Client: An arginine on my target meets the binder through both its backbone and its charged side chain. The target is an RNA-binding S4 domain-containing protein from Alphaproteobacteria.

Its sequence is: MRRPEESPPERLRIDVWLWRARVARTRALAVGLVQSGHVRVNGQRVRAPGHGLKRGDVLTIALSAAVRVLRVAEFGERRGPAAEAQALFEELGDGDGRLA

The starting minibinder, 80 residues long, is: GDEENEKYMDILIELVKKYGKEDKKLAKKLLRIFLSVVKMIKSQEIRDDYLNKMVEAQDEQGLLKDPSFGEMFMKYHEEQ

Predicted structure:
């Protein structure tokens, strides 16, 4: 439980978010996805694992078999179970292919 | 066994914490060795925990500005 008077953070590192959202099983994989050019934020490729995401950002993530398009809804406070992770984003779409 | 490999991974993480900021080439060698050891651990949970510990240590040393570290993690993941 957080102190009730604290403002929620305005930004969260993309590598931590990918891990909390269970897009990546480990933070190491999240760093790898970002630094290898597999992630776009609002259409722009991001290679810095410390890039600060904002609520509403749209991520395009190229995974080995699929592309996911996610809208960031929340950051969470930890990597929780799958149901908690699903609350962190809205799945906008998926597909078979590679990101440009 | 796994106990000896876990001690080795702990040592490699501590060496990254000690030398990584000042010697990036050594930090890359240490990660390469670390990844060769972590793949020998049978438990996925233990492997994941160690991968997270290593990336945290690298982050603390400012190493994650260099994309080669993420590329090494990605290659490891692709081989699994």
């Amino acid at each position: 439980m957080r102190r009730p008077e604290e403002s929620p953070p305005e930004r969260l590192r993309i590598d931590v978010w990918l891990w909390r959202a269970r897009v990546a099983r480990t933070r190491a994989l999240a760093v790898g996805l970002v630094q290898s050019g597999h992630v776009r934020v609002n259409g722009q490729r991001v290679r810095a694992p410390g890039h600060g995401l904002k609520r509403g950002d749209v991520l395009t993530i190229a995974l080995s078999a699929a592309v996911r398009v996610l809208r960031v809804a929340e950051f969470g406070e930890r990597r929780g179970p799958a149901a908690e992770a699903q609350a962190l984003f809205e799945e906008l779409g998926d597909g078979d292919g590679r990101l440009a | 066994g796994d106990e000896e490999n876990e001690k080795y991974m702990d040592i490699l993480i501590e060496l990254v914490k000690k030398y990584g900021k000042e010697d990036k080439k050594l930090a890359k060698k240490l990660l390469r060795i670390f990844l060769s050891v972590v793949k020998m651990i049978k438990s996925q949970e233990i492997r994941d925990d160690y991968l997270n510990k290593m990336v945290e240590a690298q982050d603390e040393q400012g190493l994650l500005k260099d994309p080669s570290f993420g590329e090494m993690f990605m290659k490891y993941h692709e081989e699994q």

How do they fit together?

Consultant: The structures and binding effects here all come from computation, not measurement. That arginine is target Arg27. From binder helix 3, Asn52 hydrogen-bonds to its backbone, Val55 rests against it, and Asp59 forms salt bridges with it and target Arg13. The binder's next loop and helix 4 lie along the target helix that runs from Arg27 to Ser36.

Client: Take M74L. Met74, in binder helix 4, lies against target Gly32, Leu33 and His38. What happens?

Consultant: The swap is predicted to be beneficial, and this candidate becomes the running best. Leu74 keeps only the Gly32 contact. Glycine leaves the target backbone exposed, and a shorter, less flexible nonpolar side chain may settle over it more easily.

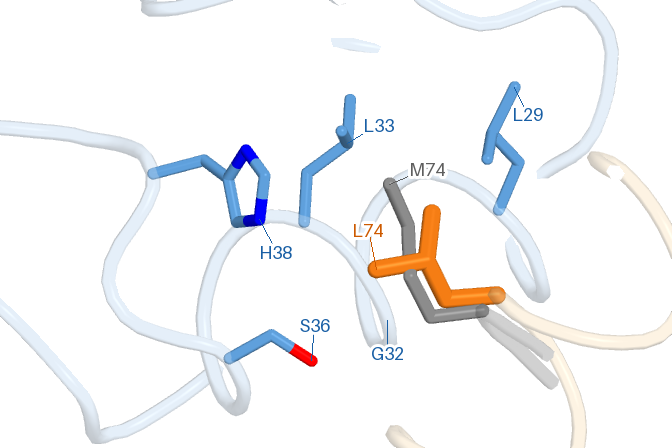
M74L, with the old side chain gray, the new one orange, and target Leu29, Gly32, Leu33, Ser36 and His38 blue. These views use one predicted model apiece and draw its polar contacts as dashes; a bond that most other predictions lack is treated as absent in the text.

Client: What about K21R? Lys21, in binder helix 1, has no lasting contact with the target.

Consultant: It is predicted to be neutral, so the running best stands. Arg21 keeps the positive charge and also stays off the target. Elsewhere, binder His77 loses a contact with target Ala28, at no evident cost.

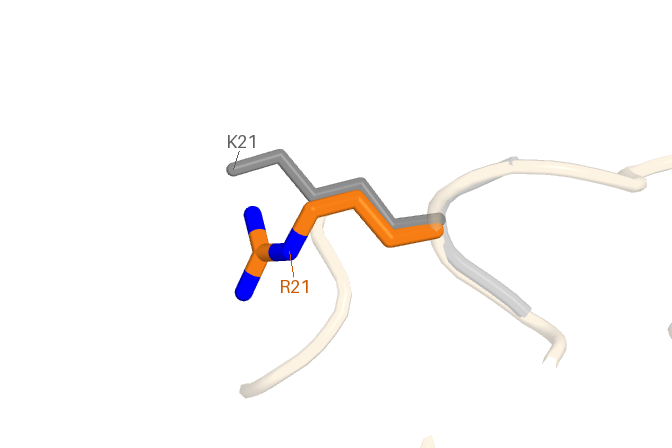
K21R, with no target residue near enough to draw.

Client: And M40K with I41V? Binder Met40 is in helix 2, Ile41 is in the following loop, and neither steadily touches the target.

Consultant: This candidate is a better predicted binder, and both swaps are carried forward. Neither new residue engages the target, so the contacts don't explain the gain, and neither swap can be credited alone.

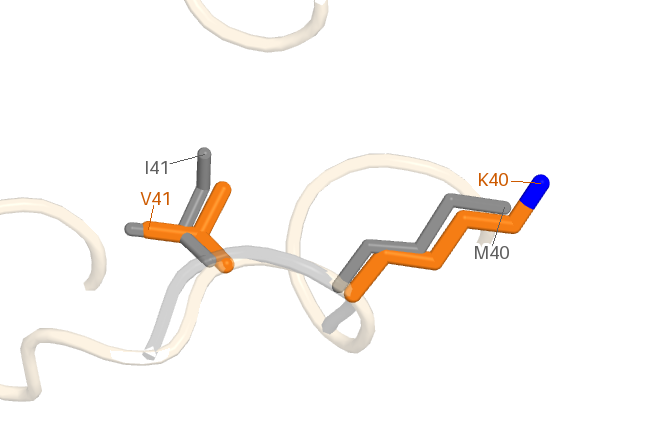
M40K and I41V, with no target residue within drawing range.

Client: How about D48N with L64S? In binder helix 3, Asp48 lies against target Arg25 and Thr26 and forms a salt bridge with Arg25. Binder loop residue Leu64 touches target Val31 and has a backbone hydrogen bond to Gln35.

Consultant: The predicted effect is strongly negative, and the pair is dropped. No reliable bound arrangement emerges. Asparagine lacks the charge that complements arginine, and serine offers valine little nonpolar surface. Either loss could be responsible.

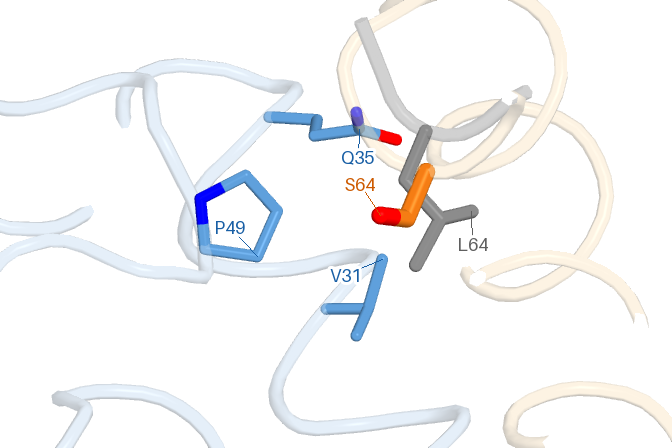
L64S overlaid on the earlier design's pose, with target Val31, Gln35 and Pro49.

Client: Asp66, in the same binder loop, only grazes target Gln35. What does D66A do?

Consultant: It is predicted to diminish binding sharply, so it is not kept. Ala66 actually gains a backbone hydrogen bond to Gln35, which leaves the result unexplained by contacts. An added bond need not improve the design as a whole.

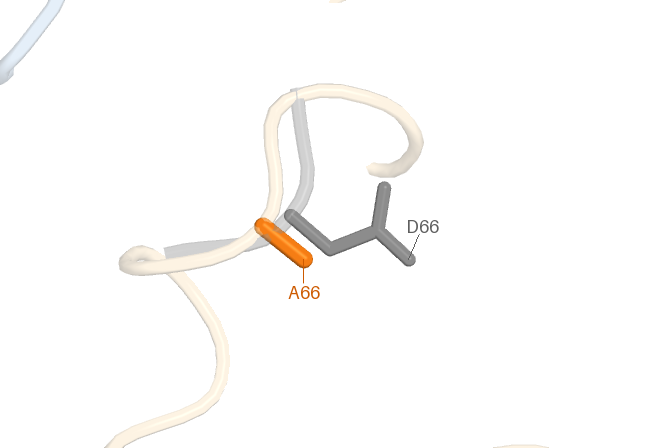
D66A, with no target residue close enough to show.

Client: Suppose Q44L comes with L74Q. Gln44, in binder helix 3, brushes target Arg25, while Leu74 covers target Gly32.

Consultant: That is computed to be highly unfavorable, and the running best is unchanged. The binder cannot be placed with confidence. A polar amide may suit the Gly32 surface poorly, though the swap at 44 could also contribute.

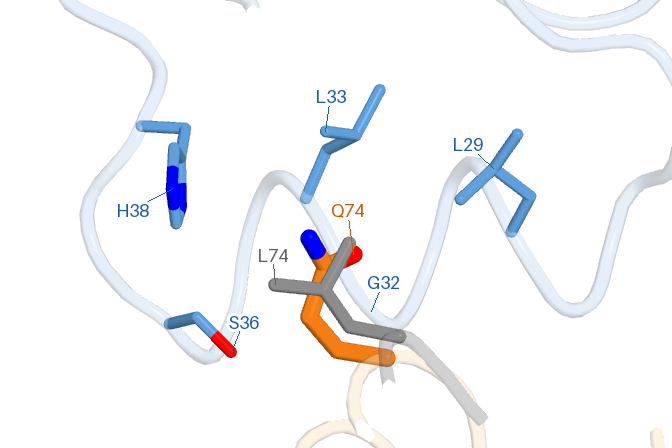
L74Q beside target Leu29, Gly32, Leu33, Ser36 and His38.

Client: What about D66S, again replacing the loop aspartate that skims target Gln35?

Consultant: It is predicted to boost binding greatly, and Ser66 joins the running best. Its backbone hydrogen-bonds to Gln35. Alanine makes that bond and removes the charge too, so neither feature accounts for the difference. Perhaps serine's small polar side chain supports a suitable loop shape, but the contacts don't establish that.

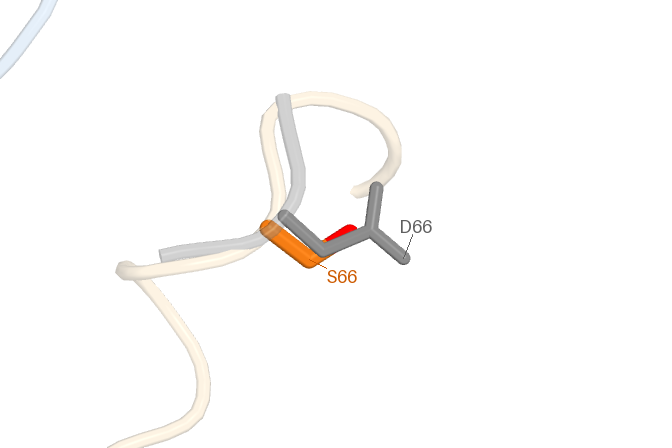
D66S, with no target residue near enough to appear.

Client: And G70H with E71A, both in binder helix 4? Gly70 has a backbone hydrogen bond to target Gln35, and Glu71 lightly touches Gln35 and Ser36.

Consultant: This is a much poorer predicted binder and is set aside. Its position on the target is uncertain. Glycine probably lets the helices approach more closely than a histidine ring would allow, although the two swaps aren't separated here.

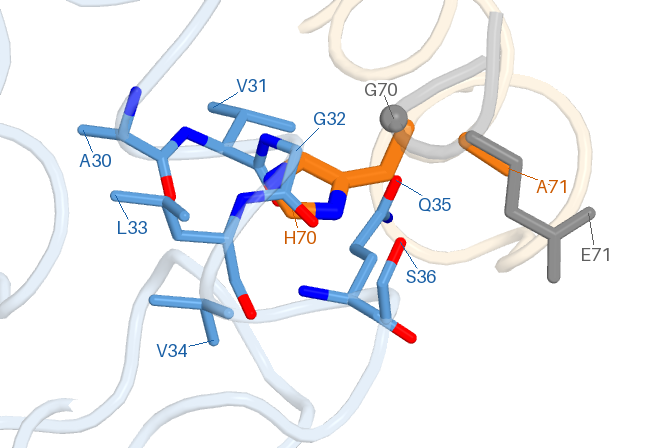
G70H and E71A overlaid on the earlier design's pose, with target Ala30 through Ser36.

Client: Val55, in binder helix 3, nestles against target Arg27, Ala28 and Val31. How does V55I fare?

Consultant: It is predicted to be severely deleterious, so valine stays. There is no dependable pose from which to read new contacts. Isoleucine adds just one carbon and is still nonpolar, which suggests that valine already fills the available space.

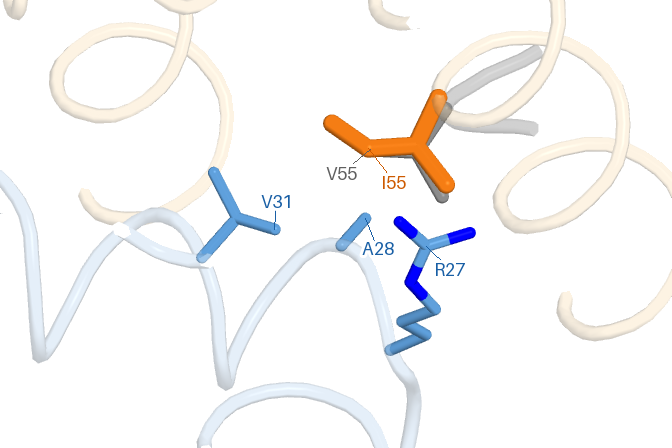
V55I with target Arg27, Ala28 and Val31.

Client: Leu51, a turn earlier in that binder helix, makes glancing contact with target Thr26 and Ala28. What of L51A?

Consultant: The predicted effect is large and negative, and leucine is retained. Ala51 grazes only Ala28. Binder Asp59 also loses its closeness to the like-charged target Asp15, which alone should help. These small changes explain little; leucine may instead support the binder's own packing.

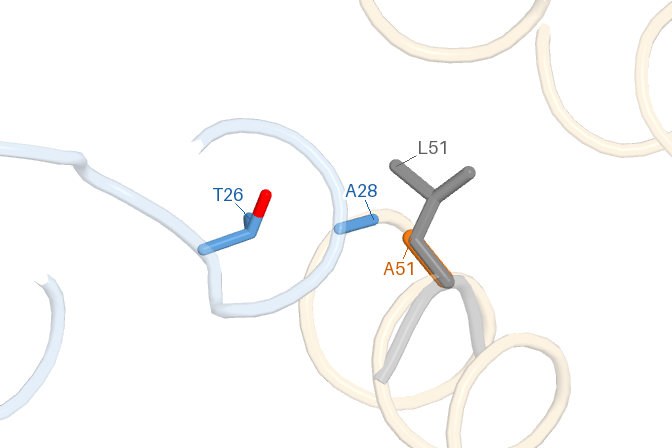
L51A with target Thr26 and Ala28.

Client: Consider G70W with H77W in binder helix 4. Gly70 has its backbone bond to target Gln35, while His77 hydrogen-bonds to target Thr26 and rests on Ala28 and Leu29.

Consultant: Together they are computed to be very unfavorable, and neither is adopted. No convincing complex emerges. Tryptophan could crowd the close approach at 70 or disrupt histidine's polar contact at 77, and this candidate can't distinguish the two.

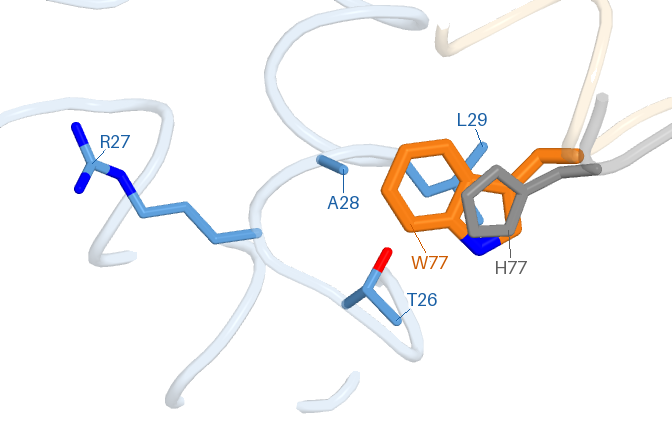
H77W overlaid on the earlier design's pose, with target Thr26, Arg27, Ala28 and Leu29.

Client: What if L74T replaces the binder leucine lying over target Gly32?

Consultant: Predicted binding is greatly diminished, so Leu74 remains. Thr74 hydrogen-bonds to target Ser36 and the Gly32 backbone, and binder Asp59 is no longer close to target Asp15. Those apparent gains may not repay the loss of leucine's nonpolar cover, since polar groups must give up bonds to water before bonding to each other.

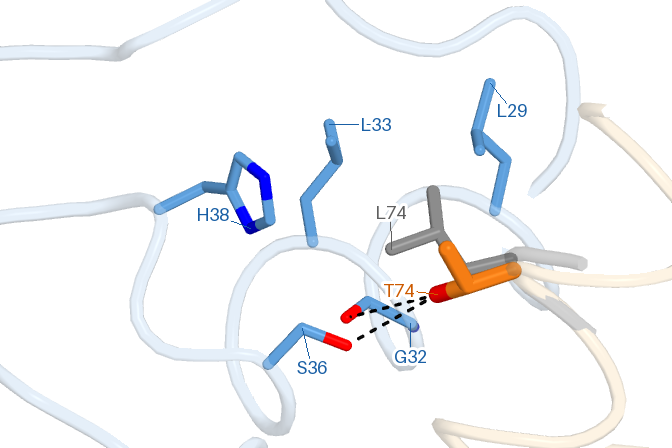
L74T among target Leu29, Gly32, Leu33, Ser36 and His38.

Client: How about L64K with F73D? Binder Leu64 meets target Val31 and bonds through its backbone to Gln35. Phe73, in binder helix 4, leans on target Ala28.

Consultant: The pair is predicted to be strongly deleterious and is left behind. The binder has no trustworthy placement. Both swaps bring a charge to a nonpolar contact, where burial is likely to be costly, but their shares are unknown.

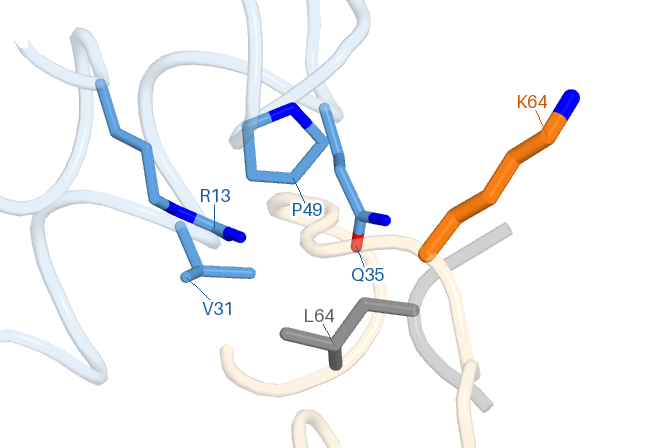
L64K overlaid on the earlier design's pose, with target Arg13, Val31, Gln35 and Pro49.

Client: And F73L by itself, replacing that ring against target Ala28?

Consultant: It gives a far poorer predicted binder, so Phe73 stays. Leu73 still touches Ala28, and contact partners alone don't explain the drop. The broad aromatic ring may fill space or brace helix 4 in a way leucine cannot.

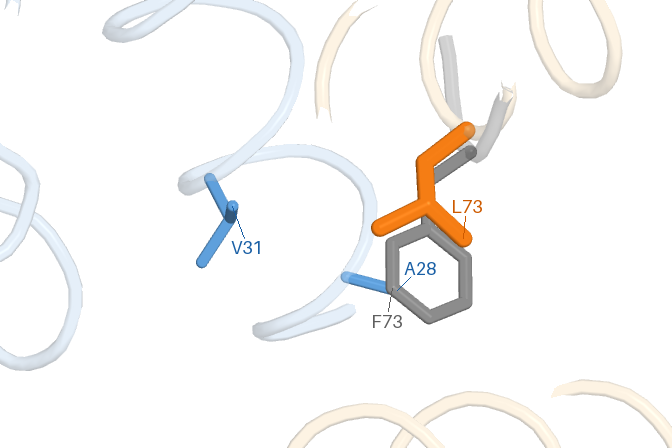
F73L with target Ala28 and Val31.

Client: What does L51I do to the helix 3 leucine that brushes target Thr26 and Ala28?

Consultant: The swap is computed to be highly unfavorable and is not taken up. Ile51 keeps both light contacts, while binder Asp59 again parts from target Asp15. The contacts offer no clear cause. Taken with alanine, this suggests that leucine's particular shape matters, since isoleucine is the same size but branches nearer the backbone.

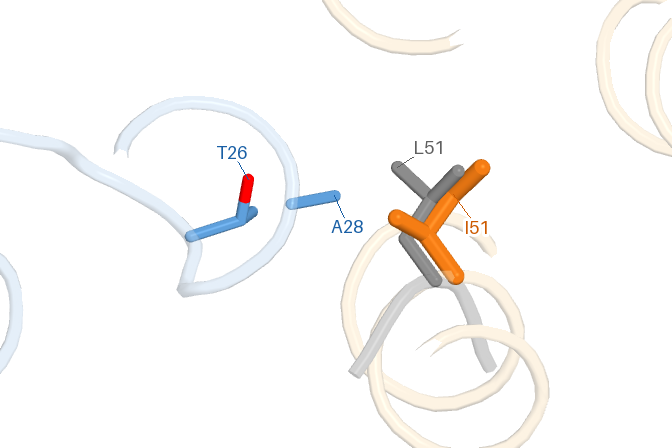
L51I beside target Thr26 and Ala28.

Client: Take V37I with E71K. Val37, in binder helix 2, has no persistent target contact, and Glu71 just reaches target Gln35 and Ser36.

Consultant: The predicted effect is neutral, and the running best stays as it is. Ile37 remains off the target, and Lys71 grazes the same residues as glutamate. Tolerance of a reversed charge suggests that position 71 is peripheral.

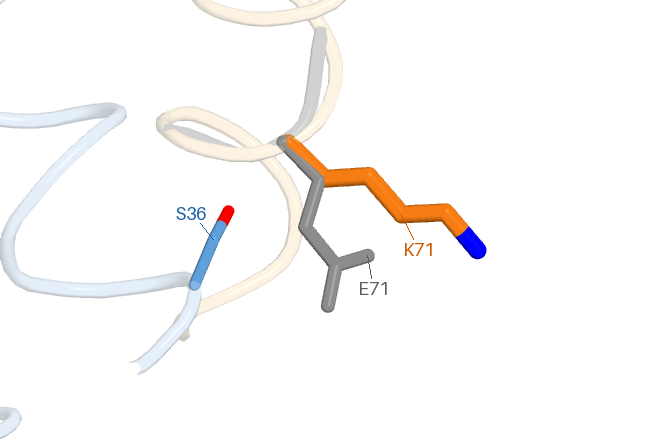
E71K with target Ser36.

Client: And S66Q with G70H? Binder Ser66 and Gly70 each make a backbone hydrogen bond to target Gln35.

Consultant: This candidate is predicted to diminish binding severely, and neither swap is kept. Its bound arrangement is unresolved. Both candidates containing His70 fare badly, which fits crowding there, but neither isolates it, and position 66 is sensitive in its own right.

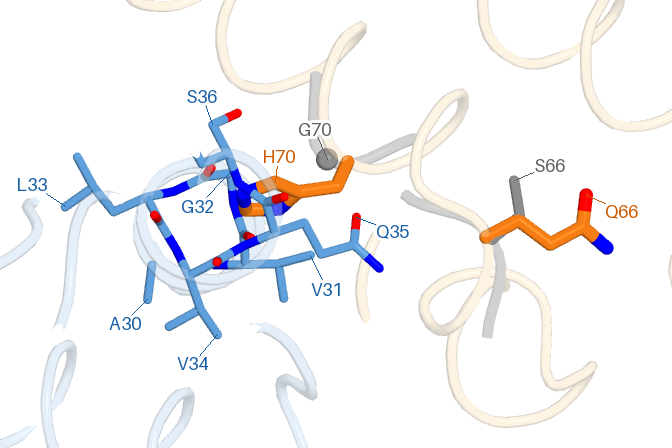
G70H and S66Q overlaid on the earlier design's pose, with target Ala30 through Ser36.

Client: Which design comes out best overall?

Consultant: The one carrying M40K, I41V, D66S and M74L. It is a far better predicted binder than the start, and its interface is modelled with confidence.

Its sequence is: GDEENEKYMDILIELVKKYGKEDKKLAKKLLRIFLSVVKKVKSQEIRDDYLNKMVEAQDEQGLLKSPSFGEMFLKYHEEQ

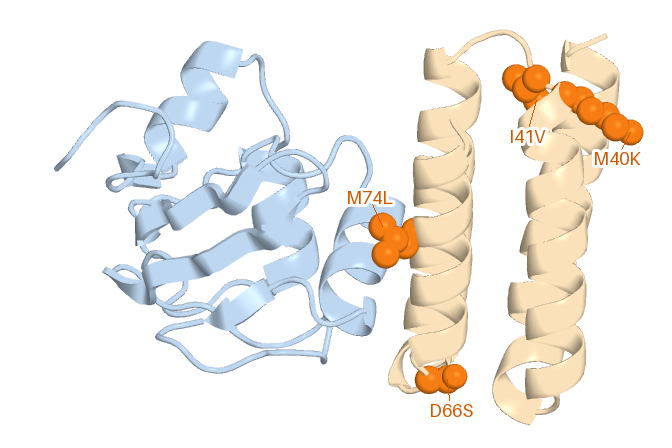
The whole final complex, with the target pale blue, the binder pale orange, and side chains that differ from the start as orange spheres.

Client: So what does this target want from a binder?

Consultant: The predictions favor closely fitted nonpolar side chains flanked by polar contacts. On helix 3, binder Asp48 pairs with target Arg25, Asp59 pairs with target Arg13 and Arg27, and Asn52 bonds to the Arg27 backbone, though no candidate isolates these roles. Along the target's Ala28, Val31 and Gly32, the favored binder residues are valine at 55, phenylalanine at 73, and leucine at 51 and 74. Leucine at 64 and histidine at 77 also appear worth keeping, on the evidence of paired swaps.

Target Gln35 is held by the binder's backbone at 64, 66 and 70, where the predictions favor serine at 66 and probably glycine at 70. They argue against threonine at 74, alanine at 66, and even conservative swaps at 51, 55 and 73. Less directly, they discourage bulk at 70 and charge at 64 or 73. Binder positions 21, 37 and 71 look more tolerant.